Side-chain changes in a minibinder for ribose-5-phosphate isomerase

The target is ribose-5-phosphate isomerase from the Parcubacteria group: MLYLAADHAGFELKEKIKAFLKERGIAFEDMGAYSYDKDDDYPDFAYSAAKKVAENSDENRAIVICGSGIGVSITANKVKGVYCALVWNREVAKRVSEHNNNPNAIALPASYIDSAEAFAIVDIFLKPSSSLIPERHRRRFGKVREVESEII

The starting binder has this sequence: MARFRGYRFYSAEELEEILEEALRLMRGIKSPEEARRFLERFLEERKVPPVEAEFMVNAVMSGASAESVRVQMENPLFRRRLRERYVERHLRRR

Modelled complex:
Amino acid sequence: MLYLAADHAGFELKEKIKAFLKERGIAFEDMGAYSYDKDDDYPDFAYSAAKKVAENSDENRAIVICGSGIGVSITANKVKGVYCALVWNREVAKRVSEHNNNPNAIALPASYIDSAEAFAIVDIFLKPSSSLIPERHRRRFGKVREVESEII
Amino acid sequence: MARFRGYRFYSAEELEEILEEALRLMRGIKSPEEARRFLERFLEERKVPPVEAEFMVNAVMSGASAESVRVQMENPLFRRRLRERYVERHLRRR
């Protein structure tokens, strides 16, 4: 399942991504914000989406959005089993897709990308990768999991 | 505001159950406007606090599941902030 979350800075972009997904018949669930509220706080929405990803981290995915993407990325990564990548263009999105099943979330910086770039990033993130994962990437991600296990 | 005093505090799980019932009863409603009005009445009849009801209506009209609303309402900091903003809006105007 795909989960979407945004604070007020990402609200408009989230609504555009929802329309983009609906046009393509892609199922998703909106974890808020559900209305524009300039005083809302990004952790409230990013955490809720990240909790849903953690319930089935192999299958569930999230797109979390704020102004810079920084806060939602940090928040999502505090949830065990969630590996959120900050993605600001399609070239970075291709790097995320190379780590099959490892980055189960992306953070988008609504203040720094337009909707066309966001749609390209989303397409890449949701596309299954059949590429062989080089040993170096498997080894490095294994160390990320070890760090997670030793700290929390 | 007399209705303010009569509202009930529900657990997140109870709010999920209320929304599940509402969604079942709404299955035949095709108009978004009619669906919103039904849900608003349904929550008011159950004395859900107005700020929480507003959040839940906006969530459902945005396509959130009852489970997703429960996840949000399980966050006590978020829930407290909803209530604080309601008090600010109503006490400040008094």

All structures and binding outcomes here are predicted by computation, and none is measured.

The first mutant combines Phe9→Ile, in a binder loop, with Tyr86→Gln, in helix 5. Neither original residue makes lasting contact with the target. The mutant scores far above the starting design and becomes the template for further mutations. The new residues also stay clear of the target, and binder Glu74 loses a salt bridge to target Lys51, so the contacts do not explain the gain.

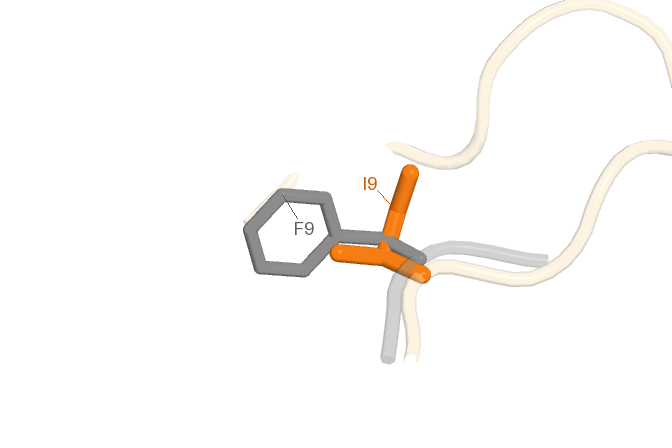
Phe9→Ile, with old side chain gray and new orange; target residues, blue in close-ups, are too distant to appear here. Here and below, any dashes link polar atoms that lie close in one sampled model; the text follows the consensus of the predictions, so the two can differ.

Ala64→Gly removes a methyl group from a binder loop, where it rests against target Tyr34. Binding is predicted to be weaker. Glycine only grazes the ring, so the cost probably comes from lost nonpolar contact, a more flexible loop, or both.

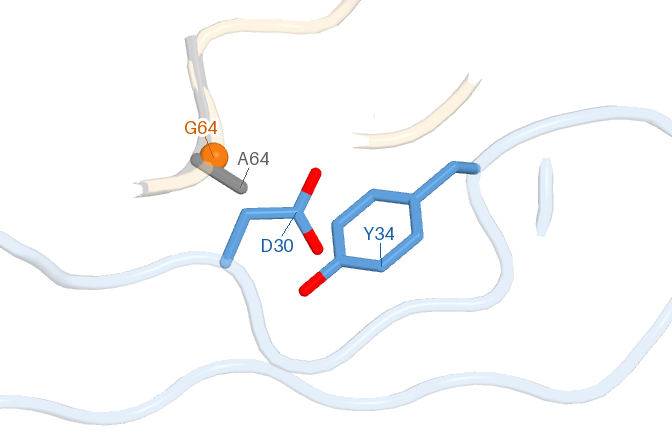
Ala64→Gly near target Asp30 and Tyr34.

Ala64→Gly is next paired with Asn75→Pro. The binder's loop residue Asn75 lies against target Tyr47 and hydrogen-bonds to Ser48 and the backbone of Asp44. The pair is predicted to be severely damaging, and no reliable bound arrangement emerges. Since Gly64 alone costs less, proline likely adds to the harm: it lacks the side-chain amide and restricts the backbone.

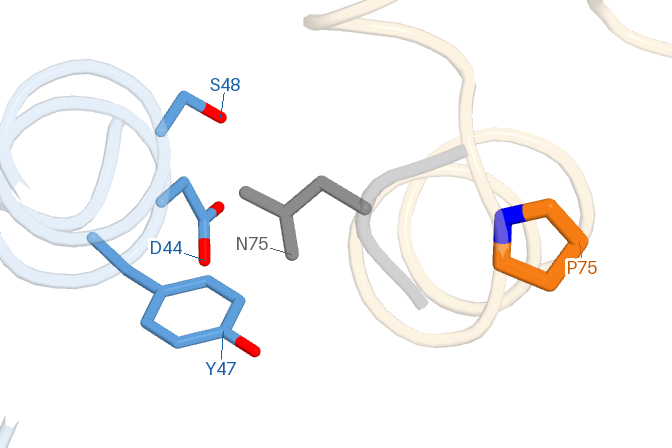
Asn75→Pro, overlaid on the template's pose, with target Asp44, Tyr47 and Ser48.

Phe78→Arg and Arg81→Asn both alter binder helix 5. Phe78 sits against target Asp44 and Phe45, while Arg81 hydrogen-bonds to the backbone of target Asp39. This mutant scores far below the template. Arg78 retains only the contact with Phe45, and Asn81 scarcely reaches the target. Removing a long, positive side chain from beside the target's aspartate-rich loop is a plausible cause, though either mutation could contribute.

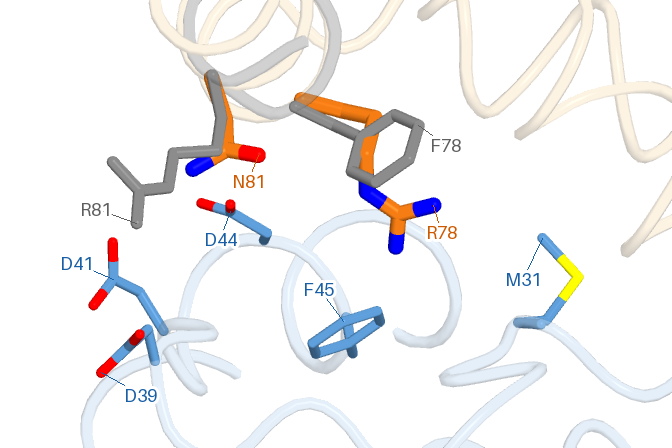
Phe78→Arg and Arg81→Asn with target Asp39, Asp41, Asp44 and Phe45.

Another mutant joins Arg81→Asn to Asn75→Leu, replacing the binder residues that hydrogen-bond to target Asp39, Asp44 and Ser48. It is predicted to bind much more weakly. Leu75 fits against target Tyr47 and Ser48 but has no polar group to offer, and Asn81 again falls short. Nonpolar contact seems a poor substitute for these polar interactions.

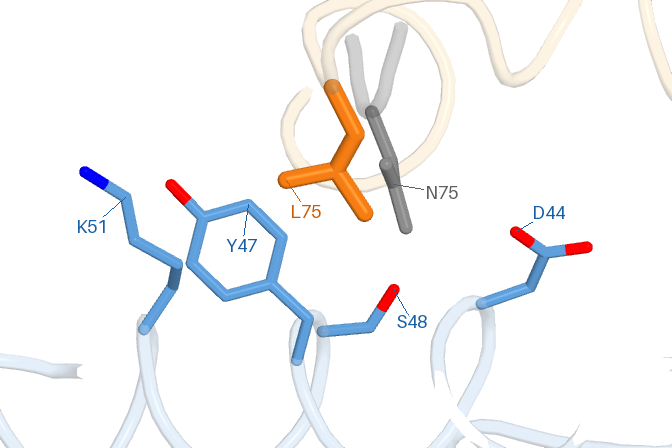
Asn75→Leu with target Asp44, Tyr47, Ser48 and Lys51.

In binder helix 3, Phe55→Ala replaces a ring that leans on target Tyr34, and Asn58→Thr replaces a residue that only brushes Tyr34 and Ser35. The pair is predicted to be tolerated, with no real gain, and the template stays. Ala55 leaves the interface while Thr58 settles against Tyr34, so one contact may compensate for the other.

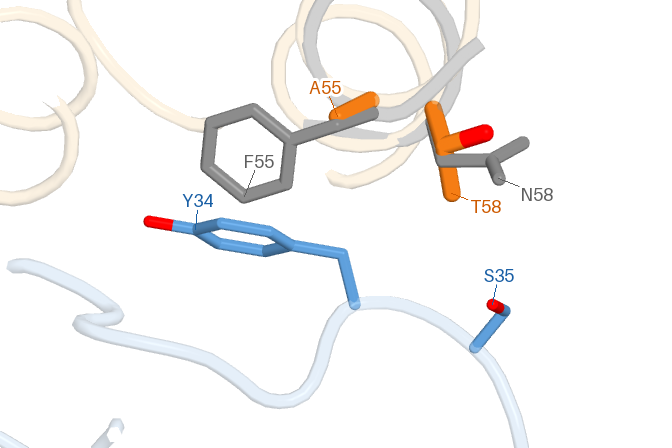
Phe55→Ala and Asn58→Thr beside target Tyr34 and Ser35.

Leu77→Tyr and Arg81→Tyr put aromatic rings on binder helix 5, where Leu77 touches target Pro43 and Arg81 bonds to the Asp39 backbone. The result scores below the template. Tyr81 hydrogen-bonds to target Asp37 and meets Asp40, but Tyr77 gives up Pro43, and binder Ser62 and Ala64 lose contacts with target Tyr34. The rings may shift the binder, and tyrosine cannot supply arginine's charge.

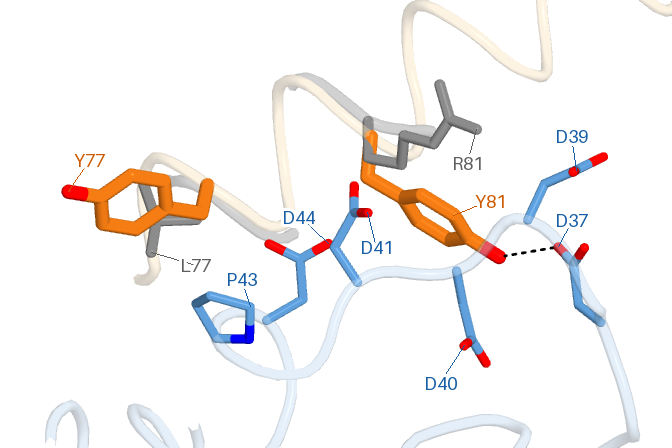
Leu77→Tyr and Arg81→Tyr with target Asp37, Asp39, Asp40 and Pro43.

Gln72→Val changes a residue of binder helix 4 that hydrogen-bonds to target Ser48 and the Met31 backbone. The mutant scores about level with the template and is not kept. Valine nestles against Met31, and binder Asn58 gains contact with target Tyr34. A compact nonpolar group can apparently offset the missing hydrogen bonds here.

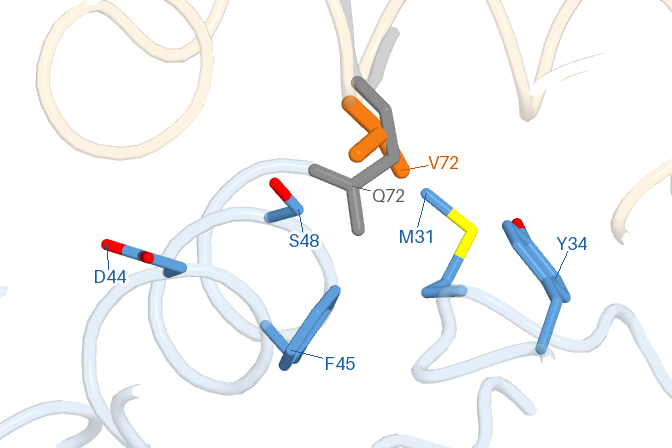
Gln72→Val with target Met31, Tyr34 and Ser48.

Phe55→Trp enlarges the binder ring beside target Tyr34, while Arg81→Glu reverses the charge of the residue bonded to target Asp39. Together they are predicted to be highly damaging, leaving no dependable pose. Glutamate would probably be repelled by the target's nearby aspartates, although crowding by tryptophan cannot be excluded.

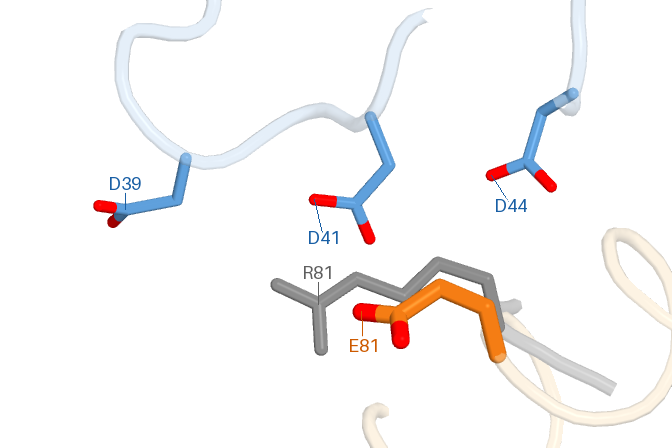
Arg81→Glu near target Asp39, Asp41 and Asp44.

Ser68→Gly removes a hydrogen bond from binder helix 4 to target Glu29, and Phe78→Lys replaces the ring against target Asp44 and Phe45. Weaker binding is predicted. Lys78 keeps both neighbors, but Gly68 hardly meets Glu29, and binder Glu67 loses its salt bridge to target Lys52. Glycine may loosen the helix and leave a gap, or lysine may be poorly suited to lying against Phe45.

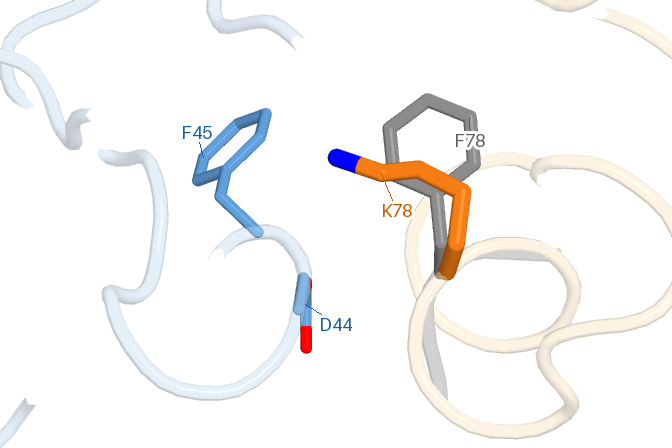
Phe78→Lys with target Asp44 and Phe45.

Glu67→Leu and Val71→Phe lie a turn apart on binder helix 4. Glu67 forms the salt bridge with target Lys52, and Val71 touches target Met31 and Lys52. The mutant scores far below the template. Leu67 finds no steady partner, while Phe71 has the same neighbors as valine. The lost charge pair is a likely cost, perhaps compounded by the bulk of the ring.

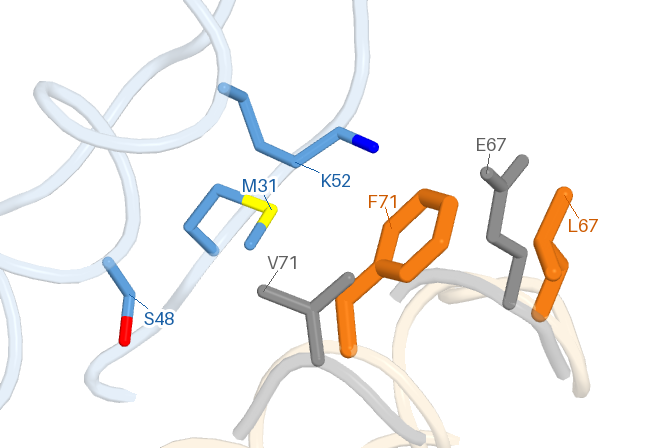
Glu67→Leu and Val71→Phe with target Met31, Ser48 and Lys52.

Gln72→Asn shortens by one methylene the binder side chain that bonds to target Ser48 and the Met31 backbone. It is predicted to bind more tightly, and this mutant becomes the template. Asparagine preserves those hydrogen bonds, and binder Asn58 comes to rest on target Tyr34. The shorter amide may allow a closer fit while giving up less freedom of motion on binding.

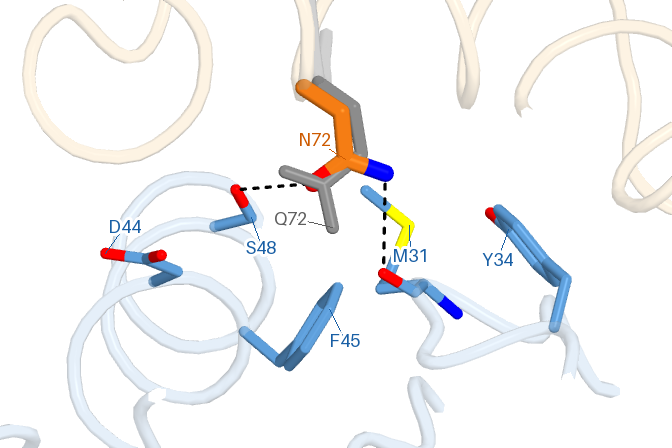
Gln72→Asn with target Met31, Tyr34 and Ser48.

Phe55→His alters the binder ring against target Tyr34, and Ser68→Ala removes the hydroxyl from a residue that bonds to target Glu29 and touches Met31. The pair is predicted to be advantageous, and both mutations enter the template. His55 still meets Tyr34, and Ala68 fits against Glu29 and Met31. Binder Ser65 adds a backbone hydrogen bond to Glu29, and binder Asn72 bonds to Tyr34. Alanine's small size and preference for helices may help, but its effect cannot be separated from histidine's.

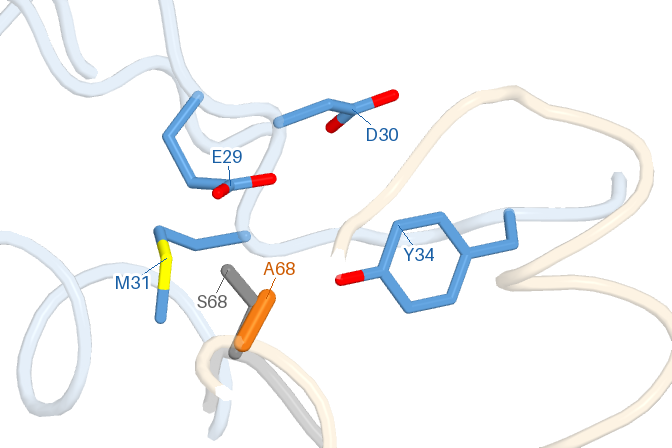
Ser68→Ala with target Glu29, Asp30, Met31 and Tyr34.

The next mutant carries Ser65→Ala and Leu77→Met. In the binder, loop residue Ser65 holds target Glu29 through both backbone and side chain, and Leu77 lies against target Pro43, Asp44 and Tyr47. The mutations are predicted to be very damaging, and the binder has no trustworthy placement. Loss of the serine hydroxyl may release Glu29, or flexible methionine may fit less well than a branched side chain.

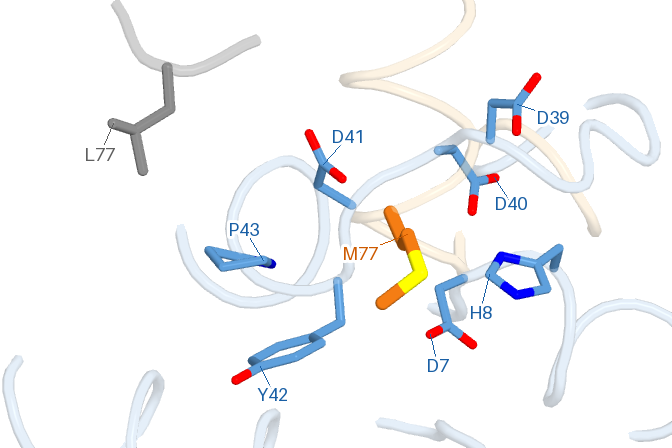
Leu77→Met, overlaid on the template's pose, near target Asp41, Tyr42 and Pro43.

Phe4→Tyr and Lys30→Glu affect binder loop residues with no persistent target contact. The mutant scores about the same as the template, which is retained. Both positions remain outside the interface. Binder Arg81 gains a salt bridge to target Asp41 and binder Arg85 a hydrogen bond to the Asp39 backbone, without evident benefit.

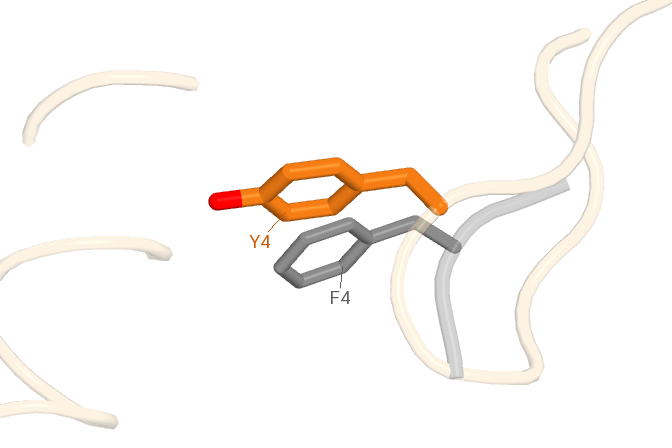
Phe4→Tyr, with no target residue near enough to draw.

Leu77→Val and Phe78→Asn shrink adjacent binder residues that together cover target Pro43, Asp44, Phe45 and Tyr47. The change is predicted to be tolerated but brings no advantage and is not adopted. Val77 keeps Pro43, while Asn78 makes only glancing contact. Binder Pro76 now meets Tyr47, and binder Arg81 trades its Asp39 bond for a salt bridge to target Asp37, rearrangements that may make up the loss.

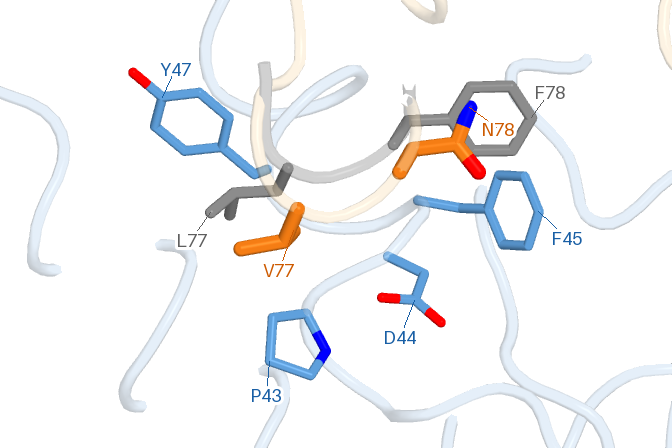
Leu77→Val and Phe78→Asn with target Pro43, Asp44, Phe45 and Tyr47.

Asn72→Tyr replaces the binder amide that hydrogen-bonds to target Tyr34, Ser48 and the Met31 backbone. Much weaker binding is predicted. Tyrosine lies against Tyr34 and makes none of those bonds. Because valine is tolerated here in an earlier template, excess bulk is a likelier explanation than lost hydrogen bonds alone.

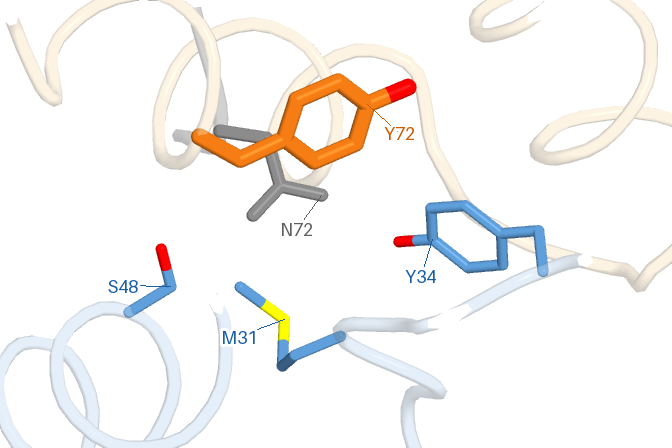
Asn72→Tyr with target Met31, Tyr34 and Ser48.

Ala68→Leu enlarges the binder side chain tucked against target Glu29 and Met31. This mutant scores far below the template. Leucine touches the same residues, but binder Ser65 loses its hydrogen bonds to Glu29, and binder Ser62 loses its backbone bond to target Lys18. The larger group probably wedges this edge of the interface open.

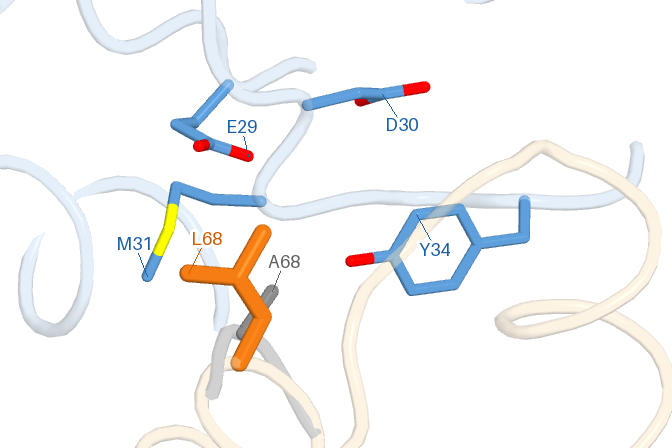
Ala68→Leu with target Glu29, Asp30, Met31 and Tyr34.

The best design overall carries Phe9→Ile, Phe55→His, Ser68→Ala, Gln72→Asn and Tyr86→Gln. It scores far above the starting binder, and its interface is predicted with confidence.

Its sequence is: MARFRGYRIYSAEELEEILEEALRLMRGIKSPEEARRFLERFLEERKVPPVEAEHMVNAVMSGASAEAVRVNMENPLFRRRLRERQVERHLRRR

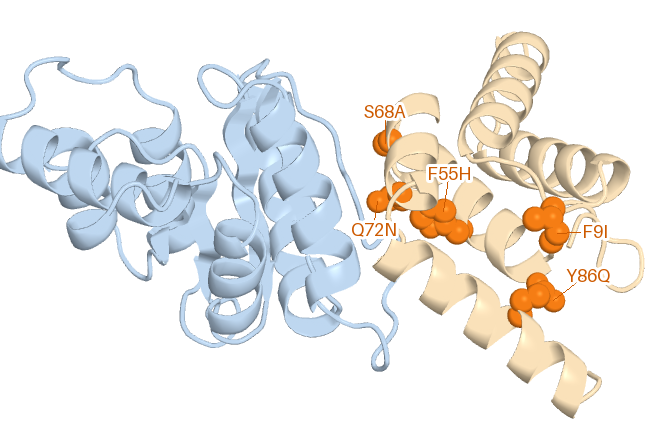
The final complex, with target pale blue, binder pale orange and side chains that differ from the start as orange spheres.

The predictions favor a binder whose helix 4 meets target Glu29, Met31 and Ser48 with compact side chains. Alanine suits binder position 68 and asparagine position 72, whereas leucine at 68 or tyrosine at 72 is strongly disfavored on its own. Target Tyr34 is best surrounded by binder His55, Ala59, Ser62 and Ala64. Position 55 allows some variation, but glycine at 64 is to be avoided.

The favored polar partners are binder Ser65 for target Glu29, binder Glu67 for target Lys52, and binder Asn75 for target Asp44 and Ser48. Binder Arg81 and Arg85 supply positive charge to the target's acidic loop around Asp37 and Asp39. Every mutant that replaces Ser65, Glu67, Asn75 or Arg81 scores lower, though each carries a second mutation, so the case for any one residue is indirect.

Over target Pro43 to Tyr47, the predictions accept binder Leu77 and Phe78 or the smaller Val77 and Asn78. Tyrosine or methionine at 77, a positive residue at 78 and phenylalanine at 71 appear only in lower-scoring double mutants. Ile9 and Gln86 are favored as a pair, for reasons the contacts do not reveal. Above all, the predictions favor a close fit with matched charges, and little added bulk where the two proteins already meet.